# Reshaping an antibody interface against lumazine-binding protein

The starting design was an antibody Fv, made of heavy-chain and light-chain variable domains, modelled against lumazine-binding protein from Pseudomonadota. Its heavy chain lay across the target's loops and strands, while its light chain rested along a helix.

Target sequence: MTKNLKTVPTYDYQDVVATVQKYVDGIRIGSAETCAEAFHEQAVYFGVADGEVSGGGVQTFYDFLRQNGKAPDVVAQIDVLAITPTTAVVRVDLENDSIGADYNDYVTLLKVGGVWKVIAKVYHQFGN

Starting design: VH: QVQLVQSGAEVKKPGESVKVSCKASGYTSTAGNDHWVRQAPGQGLEWMGWINAKLGRIQYNEKFKGRVTITADKSTSTAYMELSSLRSEDTAVYYCARYNWNRHYWGQGTTVTVSS VL: DIQMTQSPSSLSASVGDRVTITCKASQNIFTVLAWYQQKPGKAPKLLISSASNLQSGVPSRFSGSGSGTDFTLTISSLQPEDFATYFCQQYFSDSSTFGQGTKVEIK

Modelled complex:
Amino acid sequence: MTKNLKTVPTYDYQDVVATVQKYVDGIRIGSAETCAEAFHEQAVYFGVADGEVSGGGVQTFYDFLRQNGKAPDVVAQIDVLAITPTTAVVRVDLENDSIGADYNDYVTLLKVGGVWKVIAKVYHQFGN
Amino acid sequence: QVQLVQSGAEVKKPGESVKVSCKASGYTSTAGNDHWVRQAPGQGLEWMGWINAKLGRIQYNEKFKGRVTITADKSTSTAYMELSSLRSEDTAVYYCARYNWNRHYWGQGTTVTVSS
Amino acid sequence: DIQMTQSPSSLSASVGDRVTITCKASQNIFTVLAWYQQKPGKAPKLLISSASNLQSGVPSRFSGSGSGTDFTLTISSLQPEDFATYFCQQYFSDSSTFGQGTKVEIK
């Protein structure tokens, strides 16, 4: 492998951002189905809630969306922190989800079969 | 430790109103919806409605719409449920509950007795 | 409204028995269902959320299963402290509803 090759084309950055945008859009409209377009079926999420590790498989996140509905006032900033041909790390700074919570997410993606999917979300939920 | 602490028992006459408070105390996130649920003697649980104080969103059970008013005060971390035009059938234990993802917290309950 | 139907309404069992309680929703609620235990004079205690997620501090003899419209709470080996009333709750829609309850009594 030569040292001077562009190993990650610009379209991969764009596709990663577009994938994470589906996650944000799914939150806005309260659609587990829209979020599922962004997440791998084996995806996991974790954070700390009340001093304990909270999380598990992505299905619990879909249940949260189904329970709580739309977040019409959600605001998000998506920043690509790292990318390789098959992996990405993205920070999502998110305000006003469907329960009025604010978060900073670290979202890890894999490229599988030419398609970027979220495989892990590690989040911080802010308090007042 | 997270706790929801409700106001004390009330005895009321038909036609009066009651206002029950629910204060979050301890170390909790302020995220989540504040629900109200009641349980008449020997009966099951009946959901009355919820409020999200930060978003200003409210949902009521249609059965109680027009008689129930749910409010919240963010500065005191306190939610309120007021039930008007009380009837003897409104005799129940009234609970507040807060849901934040898979964490569901319940108050201790407030007994409201409506008798002539 | 989404109606939640529990069965049975009551049951008698001995310590050590396997107990099964079912809950049926009038429409698809996916897995957005909770199970509660309630003892006389006490607030409901959450046992299981999202149909199968056991809450912290709840004994592993409690388990939940199901999706869509049919859900089951199982107690694998009933203990003396488990005699109580059990409720399911759908929280899928804005207007949450509870099952009517299942009283578990000592045989």
């Amino acid at each position: 492998m030569t040292k001077n090759l562009k190993t990650v084309p610009t379209y991969d950055y764009q596709d990663v951002v577009a994938t994470v945008q589906k996650y944000v859009d799914g939150i806005r409209i309260g659609s587990a189905e829209t979020c599922a377009e962004a997440f791998h079926e084996q995806a996991v999420y974790f954070g700390v809630a009340d001093g304990e590790v909270s999380g598990g498989g992505v299905q619990t996140f879909y249940d949260f969306l189904r329970q709580n509905g739309k977040a019409p006032d959600v605001v998000a900033q998506i920043d690509v922190l790292a990318i390789t041909p098959t992996t990405a790390v993205v920070r999502v700074d998110l305000e006003n989800d469907s329960i009025g919570a604010d978060y900073n997410d670290y979202v890890t993606l894999l490229k599988v079969g030419g398609v970027w999917k979220v495989i892990a979300k590690v989040y911080h939920q802010f308090g007042n | 430790q997270v706790q929801l602490v409700q106001s004390g028992a009330e005895v009321k006459k038909p036609g009066e109103s009651v206002k029950v408070s629910c204060k979050a105390s301890g170390y909790t996130s302020t995220a989540g919806n504040d629900h109200w649920v009641r349980q008449a003697p020997g009966q099951g649980l009946e959901w009355m409605g919820w409020i999200n104080a930060k978003l200003g969103r409210i949902q009521y059970n249609e059965k109680f719409k027009g008689r129930v008013t749910i409010t919240a005060d963010k500065s005191t971390s306190t939610a309120y449920m007021e039930l008007s035009s009380l009837r003897s059938e409104d005799t129940a234990v009234y609970y507040c509950a807060r849901y934040n993802w898979n964490r569901h917290y319940w108050g201790q309950g407030t007994t409201v007795t409506v008798s002539s | 409204d989404i109606q939640m139907t529990q069965s049975p309404s009551s049951l008698s069992a001995s310590v050590g028995d396997r107990v099964t309680i079912t809950c049926k929703a009038s429409q698809n609620i996916f897995t957005v269902l909770a199970w509660y235990q309630q003892k006389p004079g006490k607030a409901p205690k959450l046992l299981i959320s999202s149909a199968s997620n056991l809450q912290s501090g709840v004994p592993s003899r409690f388990s939940g299963s199901g999706s869509g419209t049919d859900f089951t709470l199982t107690i694998s080996s009933l203990q003396p402290e488990d005699f109580a009333t059990y409720f399911c709750q759908q929280y899928f829609s804005d207007s949450s509803t509870f099952g009517q309850g299942t009283k578990v009594e000592i045989k």

All structures and binding changes described here were computed predictions, not measurements. Residues are numbered sequentially along each chain, without a standard antibody scheme.

Among the antibody's binding loops, or CDRs, H3 set heavy-chain Trp101 against an aromatic patch of the target and paired heavy-chain Arg103 with target Asp50 and Glu52. CDR-H2 followed the target loop from Asn96 to Gly100, and CDR-H1 reached the target's C-terminal end. The light chain met target Asp63, Arg66 and Gln67. Each step applied swaps to the template, meaning the best design so far.

## The aromatic patch and its flanks

Step 1 combined heavy-chain Trp101Ile + light-chain Phe92Gly. The tryptophan had nestled against target Tyr45, Phe61, Phe64 and Tyr103, hydrogen-bonding to the last, and the phenylalanine had leaned on target Arg66. The predicted interaction was essentially undisturbed by these swaps, and the template was kept.

Ile101 contacted target Phe64, Tyr103 and Tyr123, and its backbone bonded to target Ser54. Gly92 made little contact, but neighbouring light-chain Ser93 gained a backbone hydrogen bond with target Gln67. New contacts may have offset the loss of the rings.

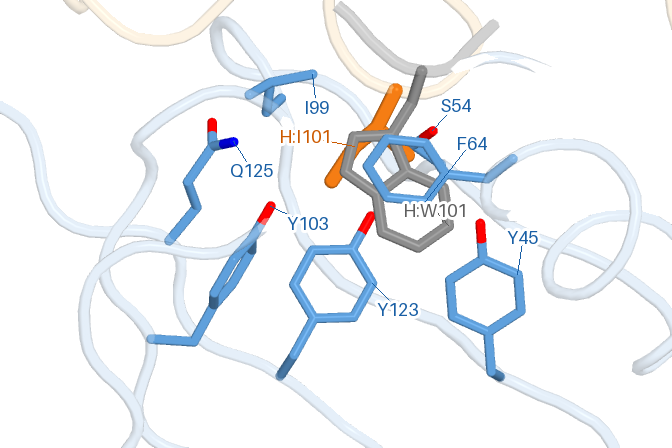
Heavy-chain Trp101Ile, with the old side chain in gray, the new one in orange and target residues, including Tyr45, Phe64, Tyr103 and Tyr123, in blue. Dashes in these pictures mark polar contacts in a single prediction; the text goes by what most predictions agree on, which may be fewer bonds.

Step 2 introduced heavy-chain Gly32Met + light-chain Thr31Tyr. The glycine had only grazed target Ile99, while the threonine had hydrogen-bonded to target Asp63. The pair was predicted to render the antibody far less potent at binding than the template.

The variant could not be placed reliably on the target, so its contacts were unknown. Either larger side chain may have crowded the interface.

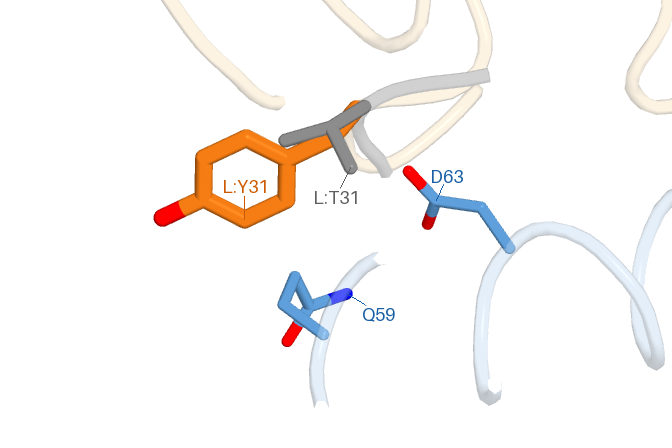
Light-chain Thr31Tyr, overlaid on the template's pose near target Gln59 and Asp63.

Step 3 tested heavy-chain Lys54Tyr + light-chain Ser50Asn. The lysine had hydrogen-bonded to target Asn96 and the Gly100 backbone and formed a salt bridge with Asp102. The serine had bonded to target Asp63. Following these swaps, the antibody was expected to bind far less tightly than the template.

No dependable binding position emerged. A bulky ring may have fitted poorly beside the target loop, or the longer asparagine may have upset the bond to Asp63.

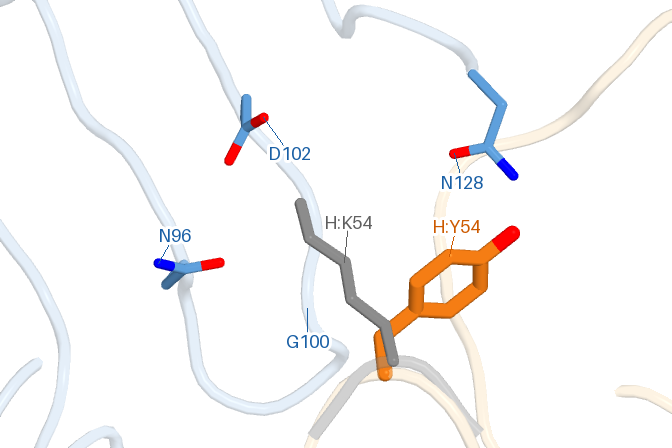
Heavy-chain Lys54Tyr, overlaid on the template's pose beside target Asn96, Gly100 and Asp102.

Step 4 paired heavy-chain Gly32Tyr + Lys54Tyr, replacing the glycine near target Ile99 and the lysine that engaged target Asn96, Gly100 and Asp102. In the presence of both tyrosines, modelled binding appeared greatly diminished relative to the template.

Again the arrangement of the complex was uncertain. Because the light chain was unchanged, heavy-chain swaps sufficed for this loss, plausibly by crowding the target loop.

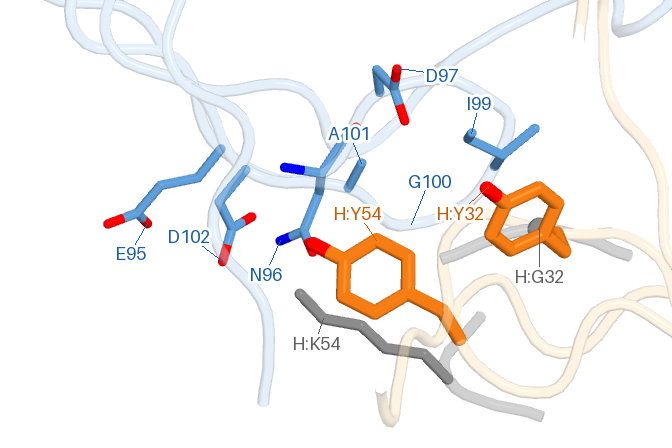
Heavy-chain Gly32Tyr + Lys54Tyr, overlaid on the template's pose near target Asn96, Ile99, Gly100 and Asp102.

## The acidic edge, the loop and the helix

Step 5 made heavy-chain Tyr105Gly + light-chain Tyr91Ser. The first tyrosine had hydrogen-bonded to target Asp50, and the second had rested against target Gln67. These swaps left predicted affinity about as it was, and the template stayed.

Gly105 had no lasting contact, but heavy-chain Tyr27 now met Asp50, and Ser91 still reached Gln67. Neither original ring seemed essential, perhaps because both target residues remained engaged.

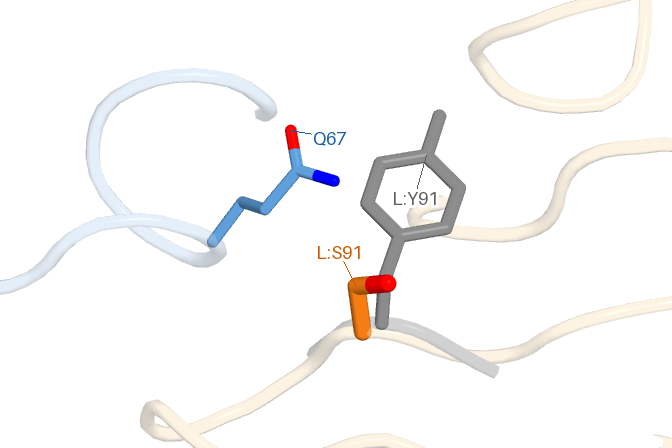
Light-chain Tyr91Ser beside target Gln67.

Step 6 brought in heavy-chain Gly32Gln + Arg57Tyr. The glycine had skimmed target Ile99, and the arginine had hydrogen-bonded to the backbone of target Ser98. The variant's computed affinity was lower than the template's.

Gln32 still only brushed Ile99, and Tyr57 held no steady contact. Extra packing by heavy-chain Ala31 and Trp101 did not compensate. The lost arginine bond was a plausible cause, although enlarging position 32 could also have contributed.

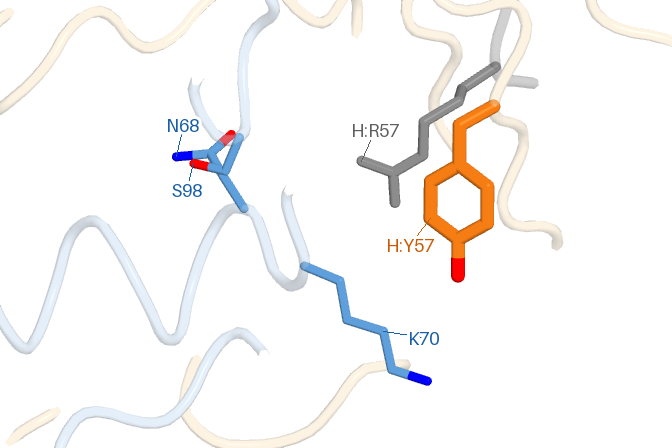
Heavy-chain Arg57Tyr near target Asn68, Lys70 and Ser98.

Step 7 combined heavy-chain Leu55Phe + light-chain Ser56Asp. The leucine had lain against target Ile99 and Gly100, while the serine had scarcely reached target Glu52. Owing to these swaps, the predicted interaction was severely undermined compared with the template's.

There was no trustworthy pose to inspect. The rigid phenyl ring may have suited the loop poorly, or the new aspartate may have been repelled by Glu52.

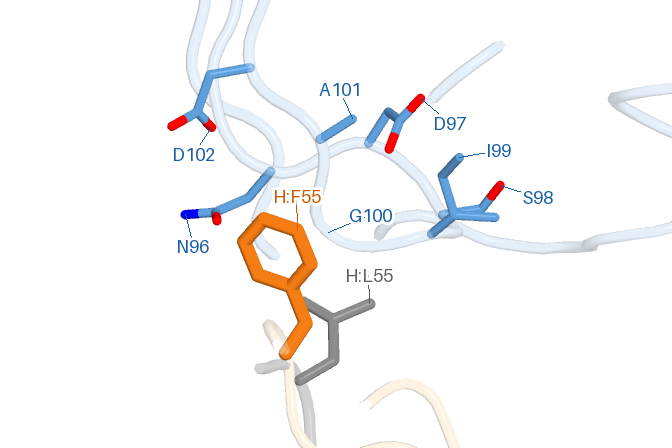
Heavy-chain Leu55Phe, overlaid on the template's pose along target Asn96 to Asp102.

Step 8 tested light-chain Leu33Phe + Phe92Asn. The leucine had made no consistent contact with the target, and the phenylalanine had leaned on target Arg66. The pair was predicted to make the antibody more potent at binding, and this variant became the template.

Phe33 also stayed out of contact, and Asn92 only grazed Arg66, so the contacts did not explain the gain. An indirect effect on the shape of the light-chain loops was possible.

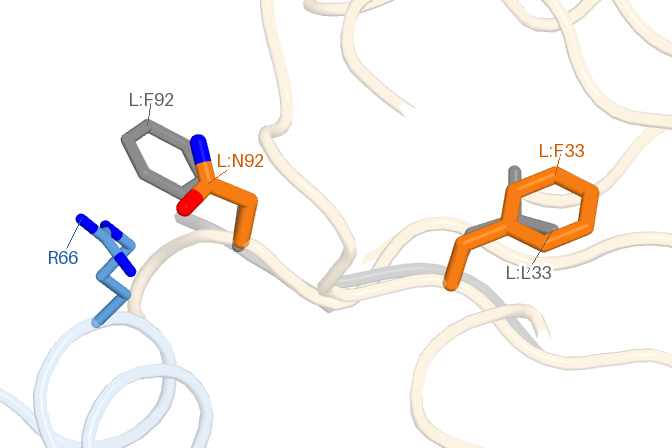
Light-chain Leu33Phe + Phe92Asn with target Arg66.

Step 9 introduced heavy-chain Leu55Val + Arg103Gly. The leucine had covered target Ile99 and Gly100, and in this template the arginine had formed a salt bridge with target Glu52. After these swaps, the antibody was expected to bind less tightly than the template.

Val55 hardly reached the loop, and Gly103 lost touch with the target. Heavy-chain Lys54 also let go of target Asn96 and Asp102, and heavy-chain Asn100 lost its bond to target Gln125. Shorter reach and the missing charge pair probably cost affinity, in unknown shares.

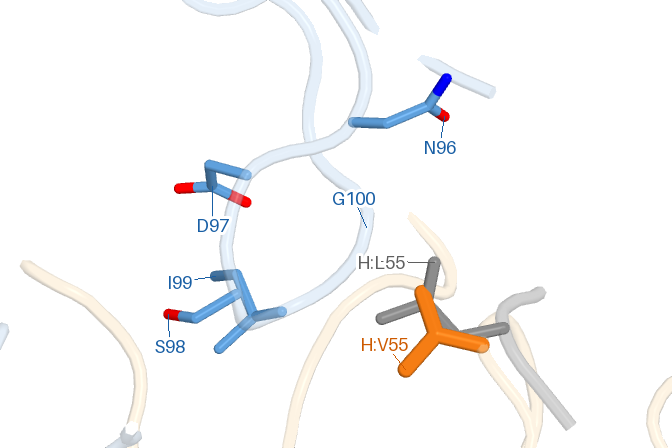
Heavy-chain Leu55Val beside target Ser98, Ile99 and Gly100.

## The target's tail and CDR-H3

Step 10 paired heavy-chain Thr30Asp + light-chain Phe30Leu. The threonine had touched and hydrogen-bonded to target Asn128, and the phenylalanine had lain along target Arg66. With these swaps present, modelled binding appeared sharply diminished relative to the template.

Asp30 still touched Asn128 but lacked the hydrogen bond, while Leu30 made only marginal contact with Arg66. An acid may have been unwelcome near the target's C-terminus, and leucine could not offer the aromatic face that often suits arginine.

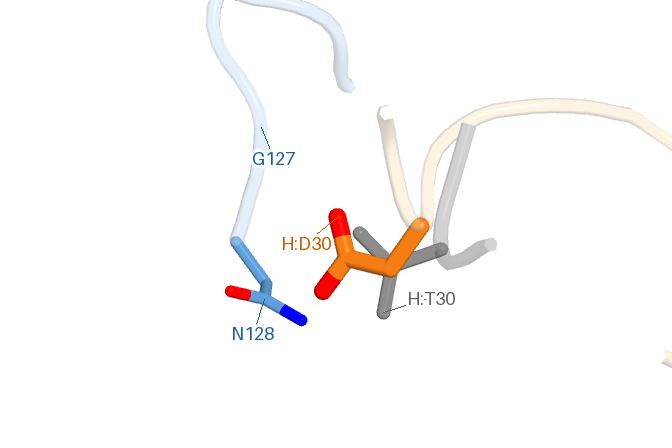
Heavy-chain Thr30Asp near target Gly127 and Asn128.

Step 11 made heavy-chain Tyr99Gln + Trp101Ile. The tyrosine had just brushed target Gln67, while the tryptophan had occupied the aromatic patch and bonded to target Tyr103. These swaps improved predicted affinity and were carried forward in the template.

Ile101 sat against target Tyr45, Phe64, Tyr103 and Tyr123, and Gln99 lightly touched target Phe64, Gln67, Asn68 and Ile99. Heavy-chain Asn33 and Asn102 gained hydrogen bonds to target Asn68 and Tyr123, respectively, though some other bonds were lost. Smaller side chains may have let the surfaces settle together. Since Trp101Ile had been part of a neutral pair in step 1, it could not claim the credit alone.

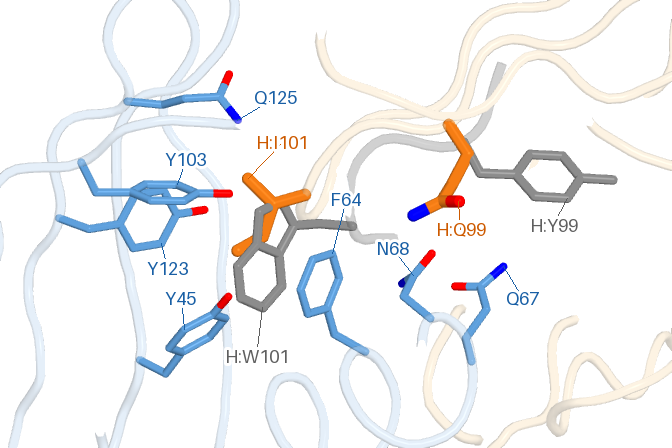
Heavy-chain Tyr99Gln + Trp101Ile among target Tyr45, Phe64, Gln67, Tyr103 and Tyr123.

Step 12 tested heavy-chain Gln99Thr + light-chain Val32Lys. The glutamine had loosely bordered the target helix and Ile99, and the valine had fitted against target Asp63 and Arg66. The variant's computed affinity was far lower than the template's.

Thr99 only skimmed target Asn68 and Ile99, Lys32 barely reached Arg66, and heavy-chain Ile101 lost its packing against target Tyr103. Lysine formed no salt bridge with Asp63, and its length and charge may have been awkward beside Arg66. The threonine could also have been responsible.

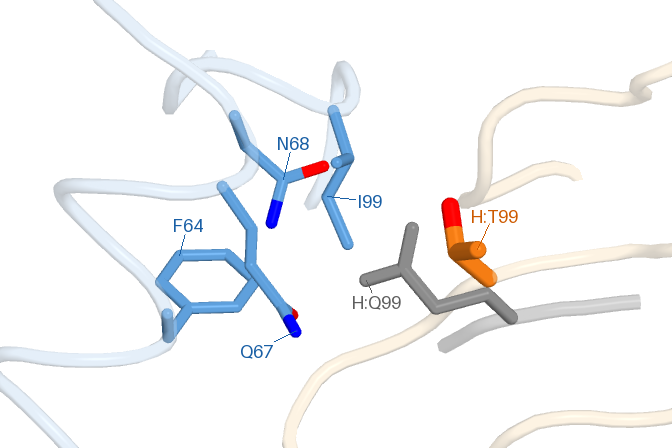
Heavy-chain Gln99Thr near target Phe64, Gln67, Asn68 and Ile99.

Step 13 combined heavy-chain Ser29Leu + Tyr105Ile. The serine had hydrogen-bonded to target Asn128, and the tyrosine to target Asp50. The predicted interaction was largely undisturbed by the pair, so the template was retained.

Neither new residue kept a steady contact, but heavy-chain Arg98 formed a salt bridge with Asp50. As in step 5, another residue seemed able to cover for Tyr105.

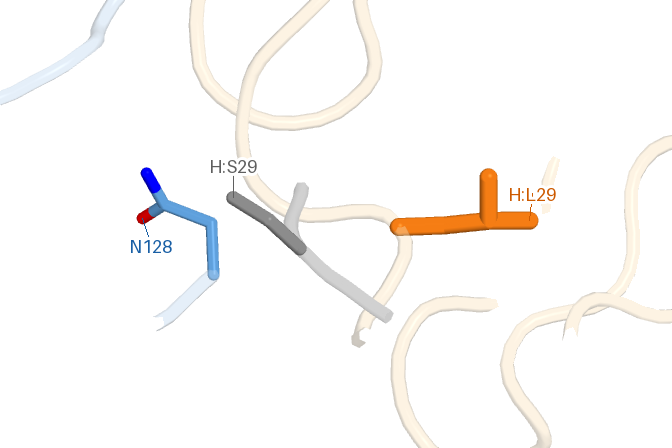
Heavy-chain Ser29Leu near target Asn128.

## CDR-H2 along the target loop

Step 14 introduced heavy-chain Leu55Lys + light-chain Asp94Gly. The leucine had rested on target Ile99 and Gly100, whereas the aspartate had lacked any stable target contact. Following these swaps, the antibody was expected to bind more tightly, and it became the template.

Lys55 lay along target Ser98, Ile99 and Gly100 and hydrogen-bonded to Asn96 and the Asp97 backbone. Gly94 made a backbone-to-backbone bond with target Gln67. Lysine's flexible stem apparently preserved leucine's packing while adding a polar tip, which neither phenylalanine nor valine offered. Glycine may have helped too, by freeing its loop to approach the helix.

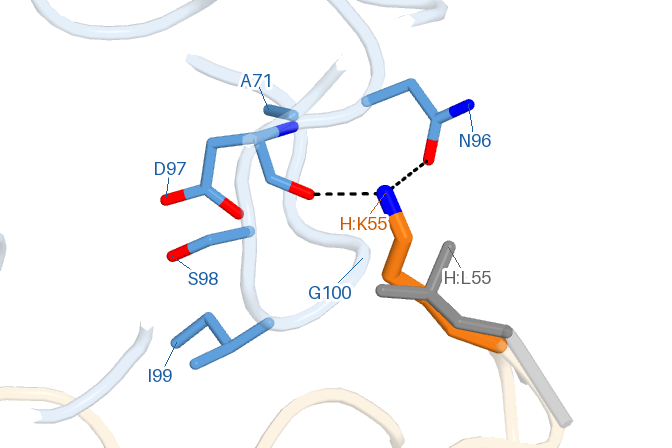
Heavy-chain Leu55Lys along target Asn96 to Gly100.

Step 15 paired heavy-chain Lys54His + Arg57Asn. In this template, the lysine had bonded to the backbone of target Gly100, and the arginine to the backbones of target Asn68 and Ser98. In the presence of these swaps, modelled binding appeared about the same, and the template stood.

His54 touched target Gly100 and Asn128, while Asn57 had no persistent contact. Heavy-chain Tyr27 and Thr28 engaged target Asp50, perhaps balancing the lost bonds. Neither positive charge seemed indispensable in this setting.

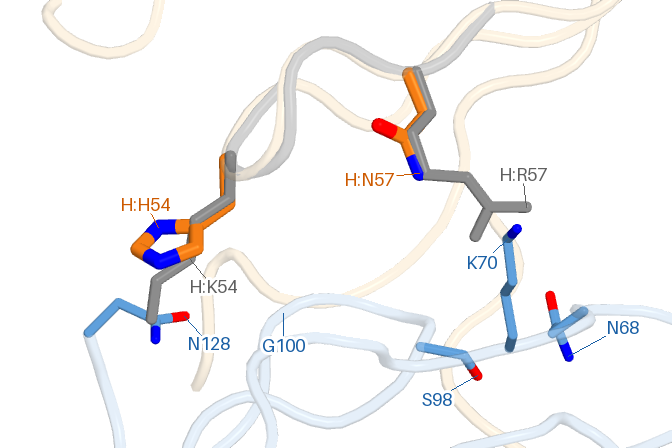
Heavy-chain Lys54His + Arg57Asn near target Asn68, Ser98, Gly100 and Asn128.

## The whole interface

The best design came from step 14 and was predicted to bind far better than the start. It carried heavy-chain Leu55Lys + Tyr99Gln + Trp101Ile and light-chain Leu33Phe + Phe92Asn + Asp94Gly.

Final design: VH: QVQLVQSGAEVKKPGESVKVSCKASGYTSTAGNDHWVRQAPGQGLEWMGWINAKKGRIQYNEKFKGRVTITADKSTSTAYMELSSLRSEDTAVYYCARQNINRHYWGQGTTVTVSS VL: DIQMTQSPSSLSASVGDRVTITCKASQNIFTVFAWYQQKPGKAPKLLISSASNLQSGVPSRFSGSGSGTDFTLTISSLQPEDFATYFCQQYNSGSSTFGQGTKVEIK

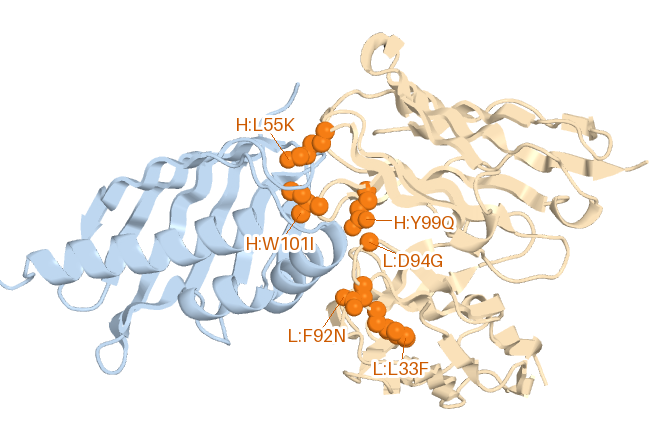
The final complex, with the target in pale blue, the antibody in pale orange and side chains that differ from the start as orange spheres.

On the heavy chain, the predictions favored a compact hydrophobic Ile101 against the target's aromatic patch, together with a polar Gln99, which finally bonded to target Gln67. They favored a long, flexible hydrogen-bond donor at position 55, supported along the target loop by Asn52, Lys54 and Arg57. Thr30 beside the target's tail and Arg103 opposite target Glu52 appeared worth keeping, whereas positions 29 and 105 were more forgiving.

On the light chain, the favored design met target Arg66 with aromatic Phe30 and compact Val32, and target Asp63 with the small hydroxyl side chains of Thr31 and Ser50. Ser93 and Gly94 added backbone bonds to the helix, while Phe33 with Asn92 helped for reasons the contacts left unclear.

Because every swap came with a partner, single-residue lessons remained inferences. The predictions argued against enlarging heavy-chain Gly32, placing tyrosine at heavy-chain 54 or phenylalanine at 55, and shortening heavy-chain 55 and 103 together. They also discouraged bulkier light-chain residues around target Asp63, and new charges close to like charges on the target.